# Fitting a nanobody to a NusG-like protein

The surface our nanobody covered was a patchwork of strands, loops and a little helix, with exposed hydrophobic side chains beside a cluster of charges. It belonged to a bacterial NusG-like N-terminal domain-containing protein.

Target: MLWYLLKTWEGKEKDLVDEIRRTVPPSVYDECFVIYQERIWRKQQRSVVHVEILFPGSVFLTCEDKGSSINRFEQVPAIAKLVATGSLTILPMMREDGEFLGKISGKDHTVRLSYVQKDEQGKVCRITEPLQICRGQIEKYQFKKRYAMIRHRLWGEERAIVLGIILKEDAQRKLLYENMEVSVERGAGDFIRDHIEGGY

Starting nanobody: QVQLQESGGGLVQPGGSLRLSCTASESISNFRIIGWYRQISGKERELVARIHTEFGITDYSDSVKGRFTITRDNTKNTVYLQMNSLKRGDTAVYYCNALRLSGGKLQNIWGQGTQVTVSS

Predicted structure:
Amino acid sequence: MLWYLLKTWEGKEKDLVDEIRRTVPPSVYDECFVIYQERIWRKQQRSVVHVEILFPGSVFLTCEDKGSSINRFEQVPAIAKLVATGSLTILPMMREDGEFLGKISGKDHTVRLSYVQKDEQGKVCRITEPLQICRGQIEKYQFKKRYAMIRHRLWGEERAIVLGIILKEDAQRKLLYENMEVSVERGAGDFIRDHIEGGY
Amino acid sequence: QVQLQESGGGLVQPGGSLRLSCTASESISNFRIIGWYRQISGKERELVARIHTEFGITDYSDSVKGRFTITRDNTKNTVYLQMNSLKRGDTAVYYCNALRLSGGKLQNIWGQGTQVTVSS
């Protein structure tokens, strides 16, 4: 499976995916997608799961590793026009880059939160996937902001990549998700009164 | 599109038990949350029980805690609600609800509902 990095303007990633799905024959490629990650936002002493783009300005395209297929996408008239107008830059990815991204983001193309546990001395003693896959590359933890920073080579250079983490206290409190259905009970309970929506 | 199908509702006497099932048209491992809400006639829909699938967290409303148990079977793409010690106040339409991630968005999916009636 060959991977291509499609670079576009930040905020235009989904528009590009939609355009490709509309204008490029399905026989030319396998999948076209954005990679997302889950993050924890702390709001009013609650932990809310939020989903955001992992690499702003980046769209990914996969195709079968067959000799003639590499150039077919680039020769599609709609794609050639986007490249010519500067709306799109196409970069082939190394196999190792595609394997890494596929492993941490899984089938739904979303890097899930990793559980991080600290021992009595405050040292990290347990981490879960996907962060565990990267454990030797973890540069630091920012527990207050609920992330770990890894340093990993992608697209030919070392990059700092921020991955979301979840702590014991997040799991012990009522964990919420963006757009999660909530209910209101008379007499005030533990319930959140309003629907939590995603938004920027 | 993804569908949720409830079953197991019916008529039962006070103190009795029922088991509701909710079967998804895709793997329930794709949902971040799955569970049950109910609507008692004349009232707003309320939480009964739910599972946060990634971390094994379960939430119960206070009115059912200790009497109802939510469980799942990933091999059958099914979530169960075991309802014991049923009371007349548990009479409601019970809805399966899931929070599914697709294309970077978390979206609610609802079942059609199944009636539970607790009456002598």
């Amino acid at each position: 499976m060959l991977w291509y990095l499609l670079k576009t303007w930040e905020g235009k990633e989904k528009d590009l995916v939609d355009e490709i799905r509309r204008t490029v024959p399905p026989s030319v490629y396998d999948e076209c997608f954005v990679i997302y990650q889950e993050r924890i936002w702390r709001k009013q002493q609650r932990s809310v799961v939020h989903v955001e783009i992992l690499f702003p300005g980046s769209v990914f395209l996969t195709c079968e590793d067959k000799g003639s297929s590499i150039n077919r996408f680039e020769q599609v008239p709609a794609i050639a026009k986007l490249v010519a107008t500067g709306s799109l830059t196409i970069l082939p990815m190394m196999r190792e880059d595609g394997e890494f991204l596929g492993k941490i983001s899984g089938k739904d193309h979303t890097v899930r939160l990793s559980y991080v546990q600290k021992d009595e001395q405050g040292k990290v003693c347990r981490i879960t996937e996907p962060l565990q896959i990267c454990r030797g590359q973890i540069e630091k933890y920012q527990f207050k902001k609920r992330y770990a920073m890894i340093r990993h080579r992608l697209w030919g250079e070392e990059r700092a990549i921020v991955l979301g983490i979840i702590l014991k206290e997040d799991a012990q409190r009522k964990l919420l998700y963006e757009n999660m259905e909530v209910s209101v009970e008379r007499g005030a309970g533990d319930f959140i009164r309003d629907h939590i929506e995603g938004g920027y | 599109q993804v569908q949720l199908q409830e079953s197991g509702g019916g008529l039962v006497q006070p103190g009795g038990s029922l088991r509701l099932s909710c079967t998804a048209s895709e793997s329930i491992s794709n949902f971040r949350i799955i569970g049950w809400y109910r609507q008692i006639s004349g009232k707003e829909r309320e939480l009964v029980a739910r599972i946060h699938t990634e971390f094994g967290i379960t939430d119960y409303s206070d009115s059912v805690k200790g009497r109802f148990t939510i469980t799942r079977d990933n091999t059958k793409n099914t979530v169960y609600l075991q309802m014991n010690s049923l009371k007349r106040g548990d009479t409601a339409v019970y809805y399966c609800n899931a929070l599914r991630l697709s294309g970077g968005k978390l979206q609610n999916i609802w079942g059609q509902g199944t009636q539970v009636t607790v009456s002598s």

Every structure and outcome here was computed, and none was measured. Residues were numbered sequentially along each chain, without an antibody scheme.

At the outset, all three binding loops, CDR1 to CDR3, met at target Y177. Each step made replacements in the working design, the best nanobody so far.

## 1. I57→D, L106→E, N108→T

Binder I57 lay against target A171 and L175, binder L106 against target V51 and Y177, and binder N108 against target E181. Predicted affinity fell sharply. No reliable pose emerged, perhaps because two hydrophobic contacts had been handed to carboxylates, which are costly to bury.

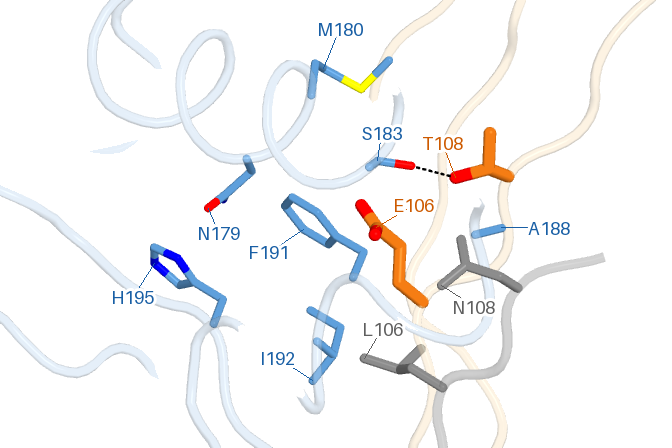
L106→E and N108→T near target M180, S183 and F191, with old side chains gray, new ones orange and target residues blue. Only one of the repeated predictions is pictured each time, with dashes for its possible hydrogen bonds; some don't hold up in repeat predictions, and the text doesn't count them.

## 2. S29→V, I33→N, N97→D

In CDR1, the S29 backbone hydrogen-bonded to target R112, and I33 touched target Y177 and M180; CDR3's N97 had no steady partner. With these replacements, the binder was predicted to grip far worse. Its placement became uncertain, leaving the cause unresolved.

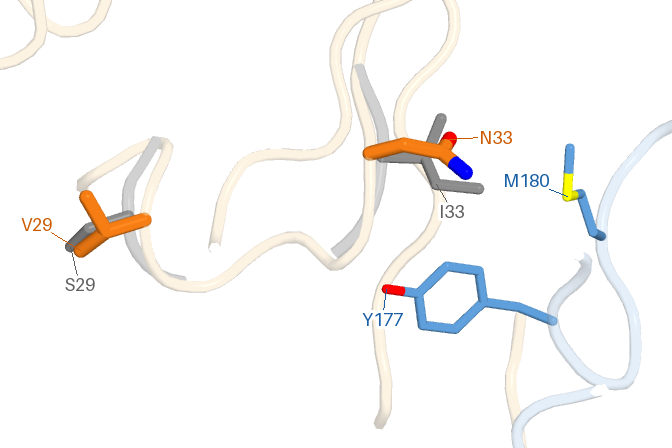
I33→N and S29→V, laid onto the earlier pose, near target Y177 and M180.

## 3. I33→Q, N108→H

Binder I33 rested on target Y177 and M180, and binder N108 on target E181. Against the working design, predicted binding was about equivalent, so the starting sequence stayed.

In a shifted pose, Q33 kept only target Y177, H108 had no steady contact, and binder R50 left target M180. Those lost contacts were apparently dispensable.

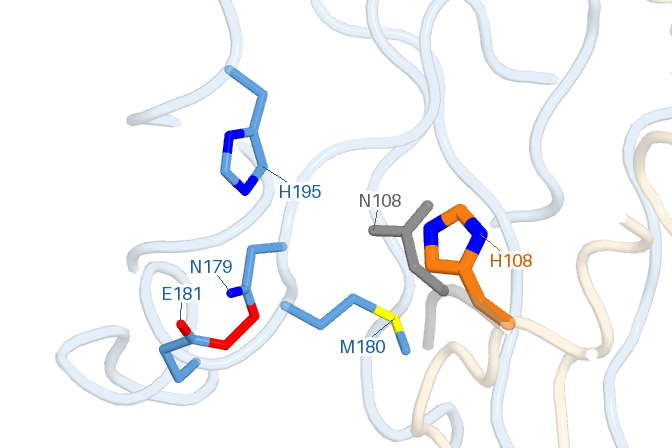
N108→H near target N179, M180 and E181.

## 4. G103→D

G103, in CDR3, only grazed target K14 and Y36. When aspartate was modeled there, the complex was stabilized, and this became the working design.

D103 formed a salt bridge with target R21 and a backbone hydrogen bond to target Y36. The pose shifted, bringing binder F55 onto target L113. The new charge pair probably anchored a loosely engaged loop.

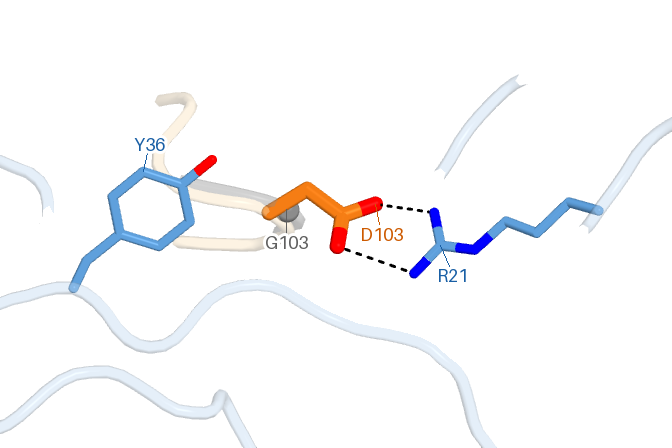
G103→D with target R21 and Y36.

## 5. D59→G, G104→L

CDR2's D59 had no steady partner, while CDR3's G104 brushed target Y36 and V51. In this variant, predicted binding was far weaker than in the working design, with no dependable pose. The loop may have needed glycine's small size or backbone freedom, although losing D59 could also have mattered.

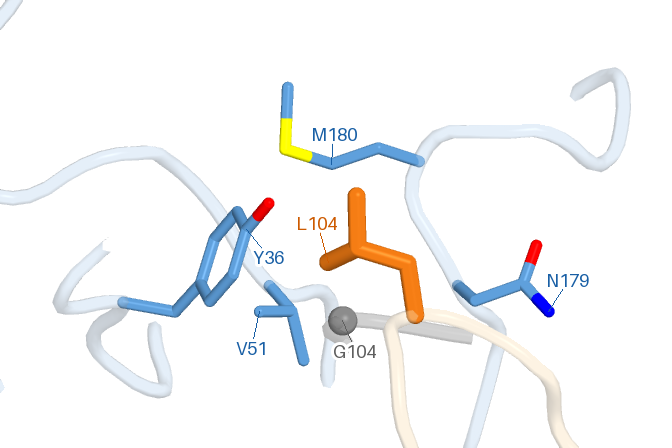
G104→L near target Y36 and V51.

## 6. R32→Y, I57→E

CDR1's R32 formed salt bridges with target E38 and D108 and leaned on target R112 and Y177. Binder I57 touched target A171. Computed affinity dropped steeply, and the binder could not be placed reliably. Tyrosine could not pair charges with those acids, and glutamate probably suited the small hydrophobic contact poorly.

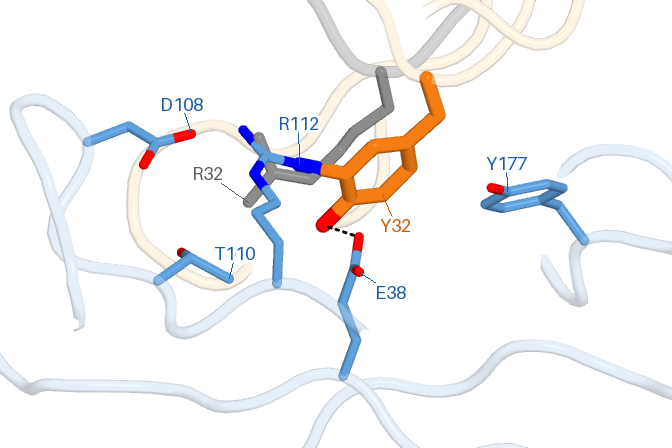
R32→Y among target E38, D108, R112 and Y177.

## 7. H52→F, E54→Y

In CDR2, H52 touched target L175, and E54 formed a salt bridge with target R112. With both replacements, the binder was expected to grip better, and both were carried forward.

F52 reached target L175 and Y177, while Y54 lay against target R112. The pose shifted, and binder S29 lost its hydrogen bond. Broader aromatic packing plausibly outweighed the lost polar contacts, though neither replacement was tested alone.

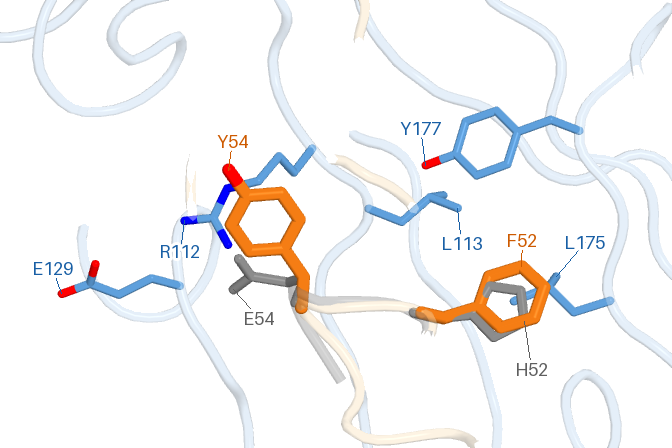
H52→F and E54→Y with target R112, L175 and Y177.

## 8. I33→L, G104→N

Binder I33 sat on target Y177 and M180, and binder G104 skimmed target Y36 and V51. Compared with the working design, modeled binding was far weaker.

N104 settled against target Y36, but the pose moved and L33 had no steady partner. Binder D103 lost its backbone hydrogen bond, and binder L99 and L101 each lost a contact. Either replacement might have displaced CDR3.

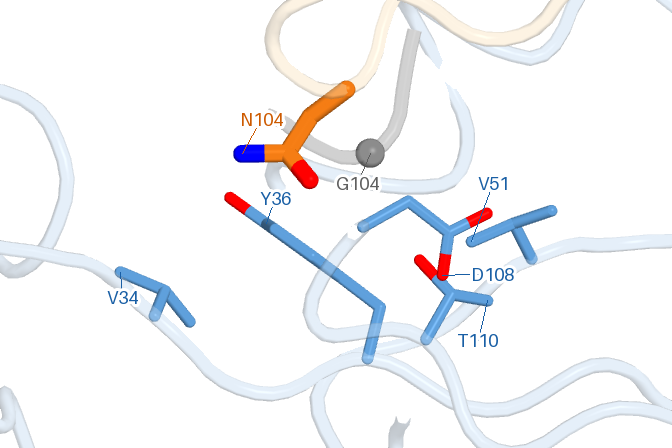
G104→N near target V34, Y36 and V51.

## 9. D59→Y, L101→M, N108→F

Binder D59 lacked a steady contact. In CDR3, L101 touched target V51 and T110, and N108 grazed target F191. When these replacements were modeled, the complex was greatly destabilized.

Y59 found no partner, M101 added target D108, and F108 reached target M180 and I196. However, the shifted pose broke binder D103's backbone hydrogen bond and parted binder L99 from target M180. The new contacts seemingly cost more valuable ones.

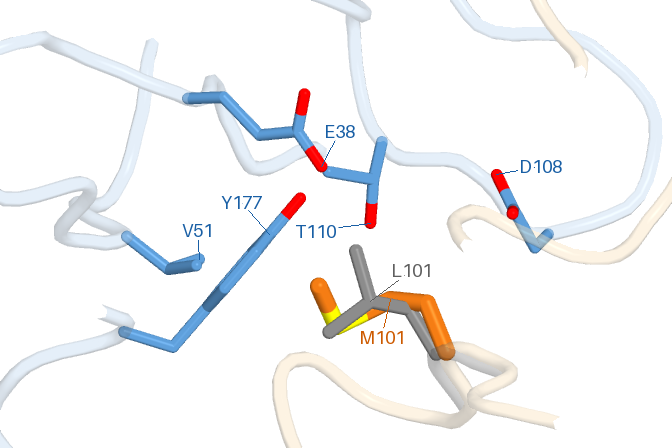
L101→M near target V51, D108 and T110.

## 10. I57→M

CDR2's I57 rested against target A171. In the methionine variant, predicted binding was weaker than in the working design.

M57 kept that contact and added target Y115, while binder R50 gained a hydrogen bond to the target's L175 backbone. Yet the pose shifted, and binder L99 left target M180. Branched isoleucine may have seated the binder better than flexible methionine.

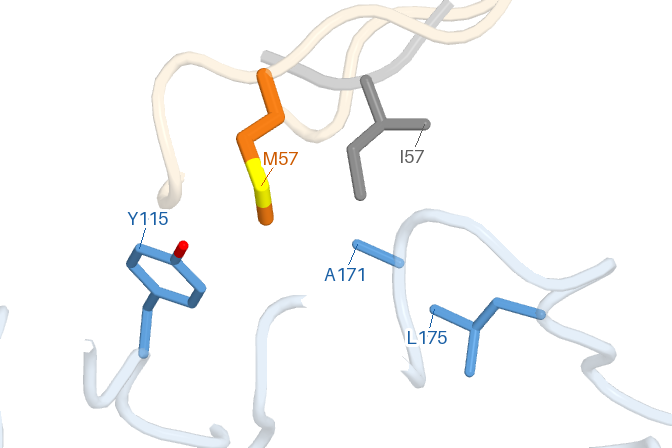
I57→M with target Y115, A171 and L175.

## 11. I33→V, F55→W, L99→M

Binder I33 and L99 both touched target Y177 and M180, while CDR2's F55 covered target L113, I166 and L175. Predicted affinity rose, and all three replacements entered the working design.

W55 retained that hydrophobic patch and hydrogen-bonded to the target's L113 backbone. V33 kept target Y177, M99 kept target M180, and binder R32 gained a hydrogen bond to the target's T110 backbone. Tryptophan's ring NH, which phenylalanine lacks, offered a plausible explanation, but its share was not isolated.

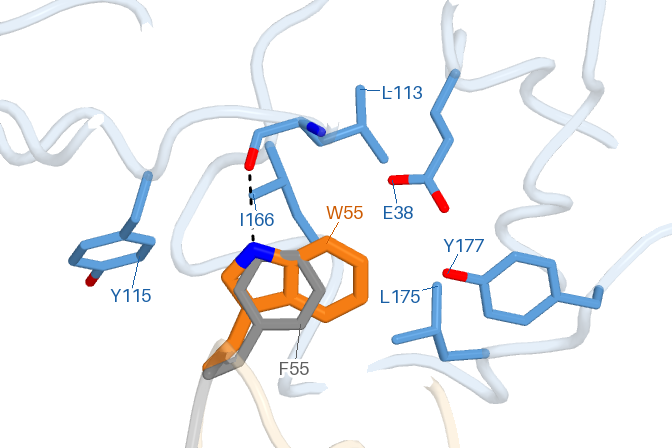
F55→W with target L113, I166 and L175.

## 12. F52→Y, G104→E

Binder F52 pressed on target L175 and Y177, and binder G104 lightly touched target Y36 and V51. With these replacements, the predicted grip was far worse, and no trustworthy pose remained. A buried hydroxyl or the loss of glycine could each have been responsible.

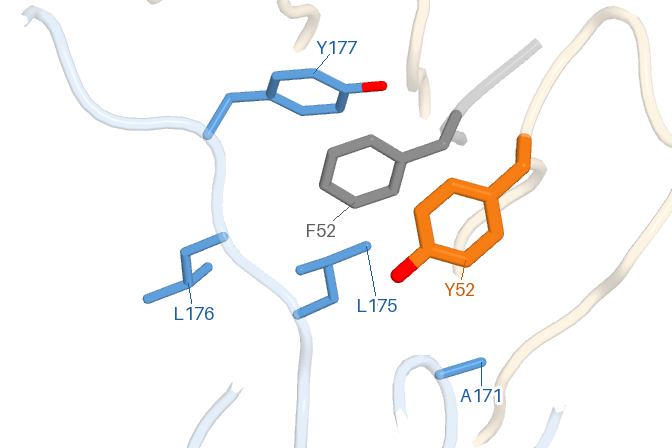
F52→Y near target L175 and Y177.

## 13. F52→M, I57→Q, G104→Y

In CDR2, F52 met target L175 and Y177, and I57 met target A171; binder G104 brushed target Y36 and V51. Set beside the working design, this variant had far weaker computed binding. Without a credible pose, poorer CDR2 packing and a crowded CDR3 remained only guesses.

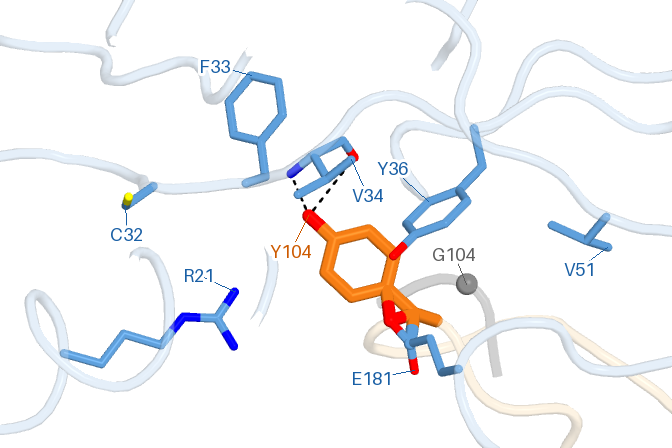
G104→Y near target R21, Y36 and V51.

## 14. R32→K, R50→S, N108→I

Binder R32 engaged target E38, D108, Y177 and the T110 backbone. Binder R50 sat near the like-charged target K174, and binder N108 grazed target E181 and S183. When this trio was modeled, the complex was destabilized.

The pose shifted, S50 had no steady partner, and I108 only skimmed target S183. K32 preserved both salt bridges but lost the hydrogen bond and sat near the positive target R112. Charge alone may not have replaced arginine's branched tip.

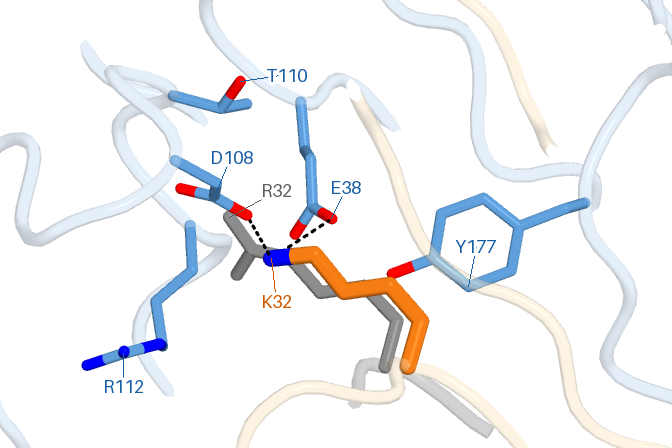
R32→K with target E38, D108, T110 and R112.

## 15. R32→H, N108→Y

Binder R32 again bridged target E38 and D108, while binder N108 scarcely reached target E181 and S183. In this variant, expected binding was far weaker than in the working design.

H32 hydrogen-bonded to target E38 and Y115, and Y108 touched target I192. Both salt bridges vanished, and binder V33 and F52 slid off target Y177. A shorter, mostly neutral histidine probably could not hold both acids, though Y108 may have contributed.

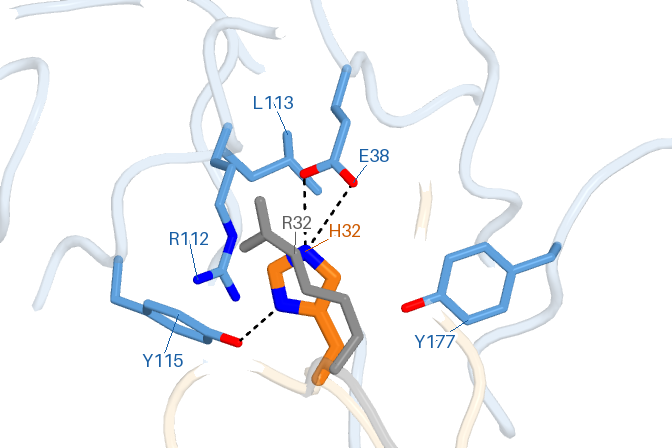
R32→H near target E38, Y115 and Y177, with the old binder laid onto the new pose.

## 16. R32→N, L101→F, G104→S

Binder R32 paired with target E38 and D108. In CDR3, L101 lay across target E38, V51 and T110, and G104 brushed target Y36 and V51. Predicted affinity plunged, and no clear pose emerged. Lost charge, added bulk and reduced loop freedom were all possible causes.

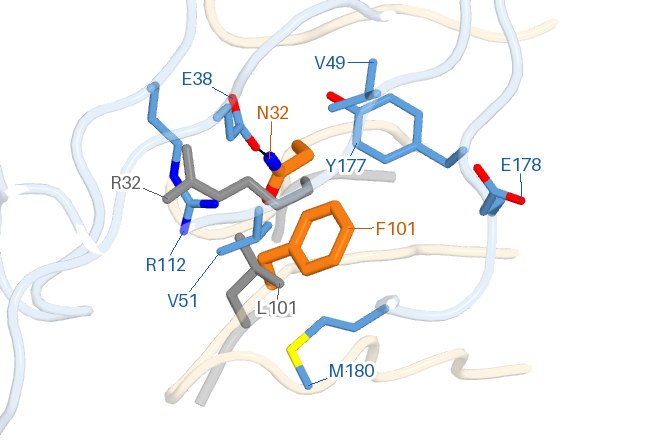
L101→F and R32→N near target E38, V51 and Y177.

## What this target wanted

The best design came from step 11 and carried I33→V, H52→F, E54→Y, F55→W, L99→M and G103→D. Its interface was confidently modeled, and its predicted binding was far better than at the start.

Final nanobody: QVQLQESGGGLVQPGGSLRLSCTASESISNFRVIGWYRQISGKERELVARIFTYWGITDYSDSVKGRFTITRDNTKNTVYLQMNSLKRGDTAVYYCNAMRLSDGKLQNIWGQGTQVTVSS

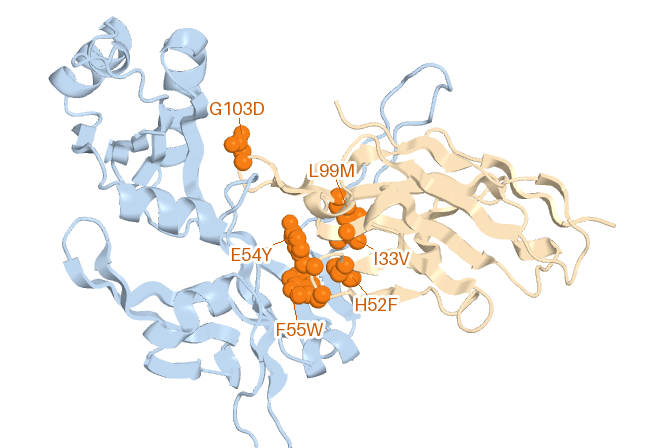
The final complex, with the target pale blue, the binder pale orange and side chains that differ from the start as orange spheres.

The predictions favored hydrophobic packing held by two charged anchors: binder R32 against target E38 and D108, and binder D103 against target R21. In CDR2, they favored aromatics, with F52 on target L175 and Y177, Y54 on target R112, and W55 on target L113, I166 and L175. Nonpolar side chains at binder positions 33, 57, 99, 101 and 106 completed the cover over target V51, A171, Y177 and M180.

The predictions argued against replacing binder R32 or G104, or making binder I57 polar, although those replacements always came with others. Even methionine alone at position 57 fared worse. Extra contacts were generally a poor trade when they came at the expense of CDR3's existing hold.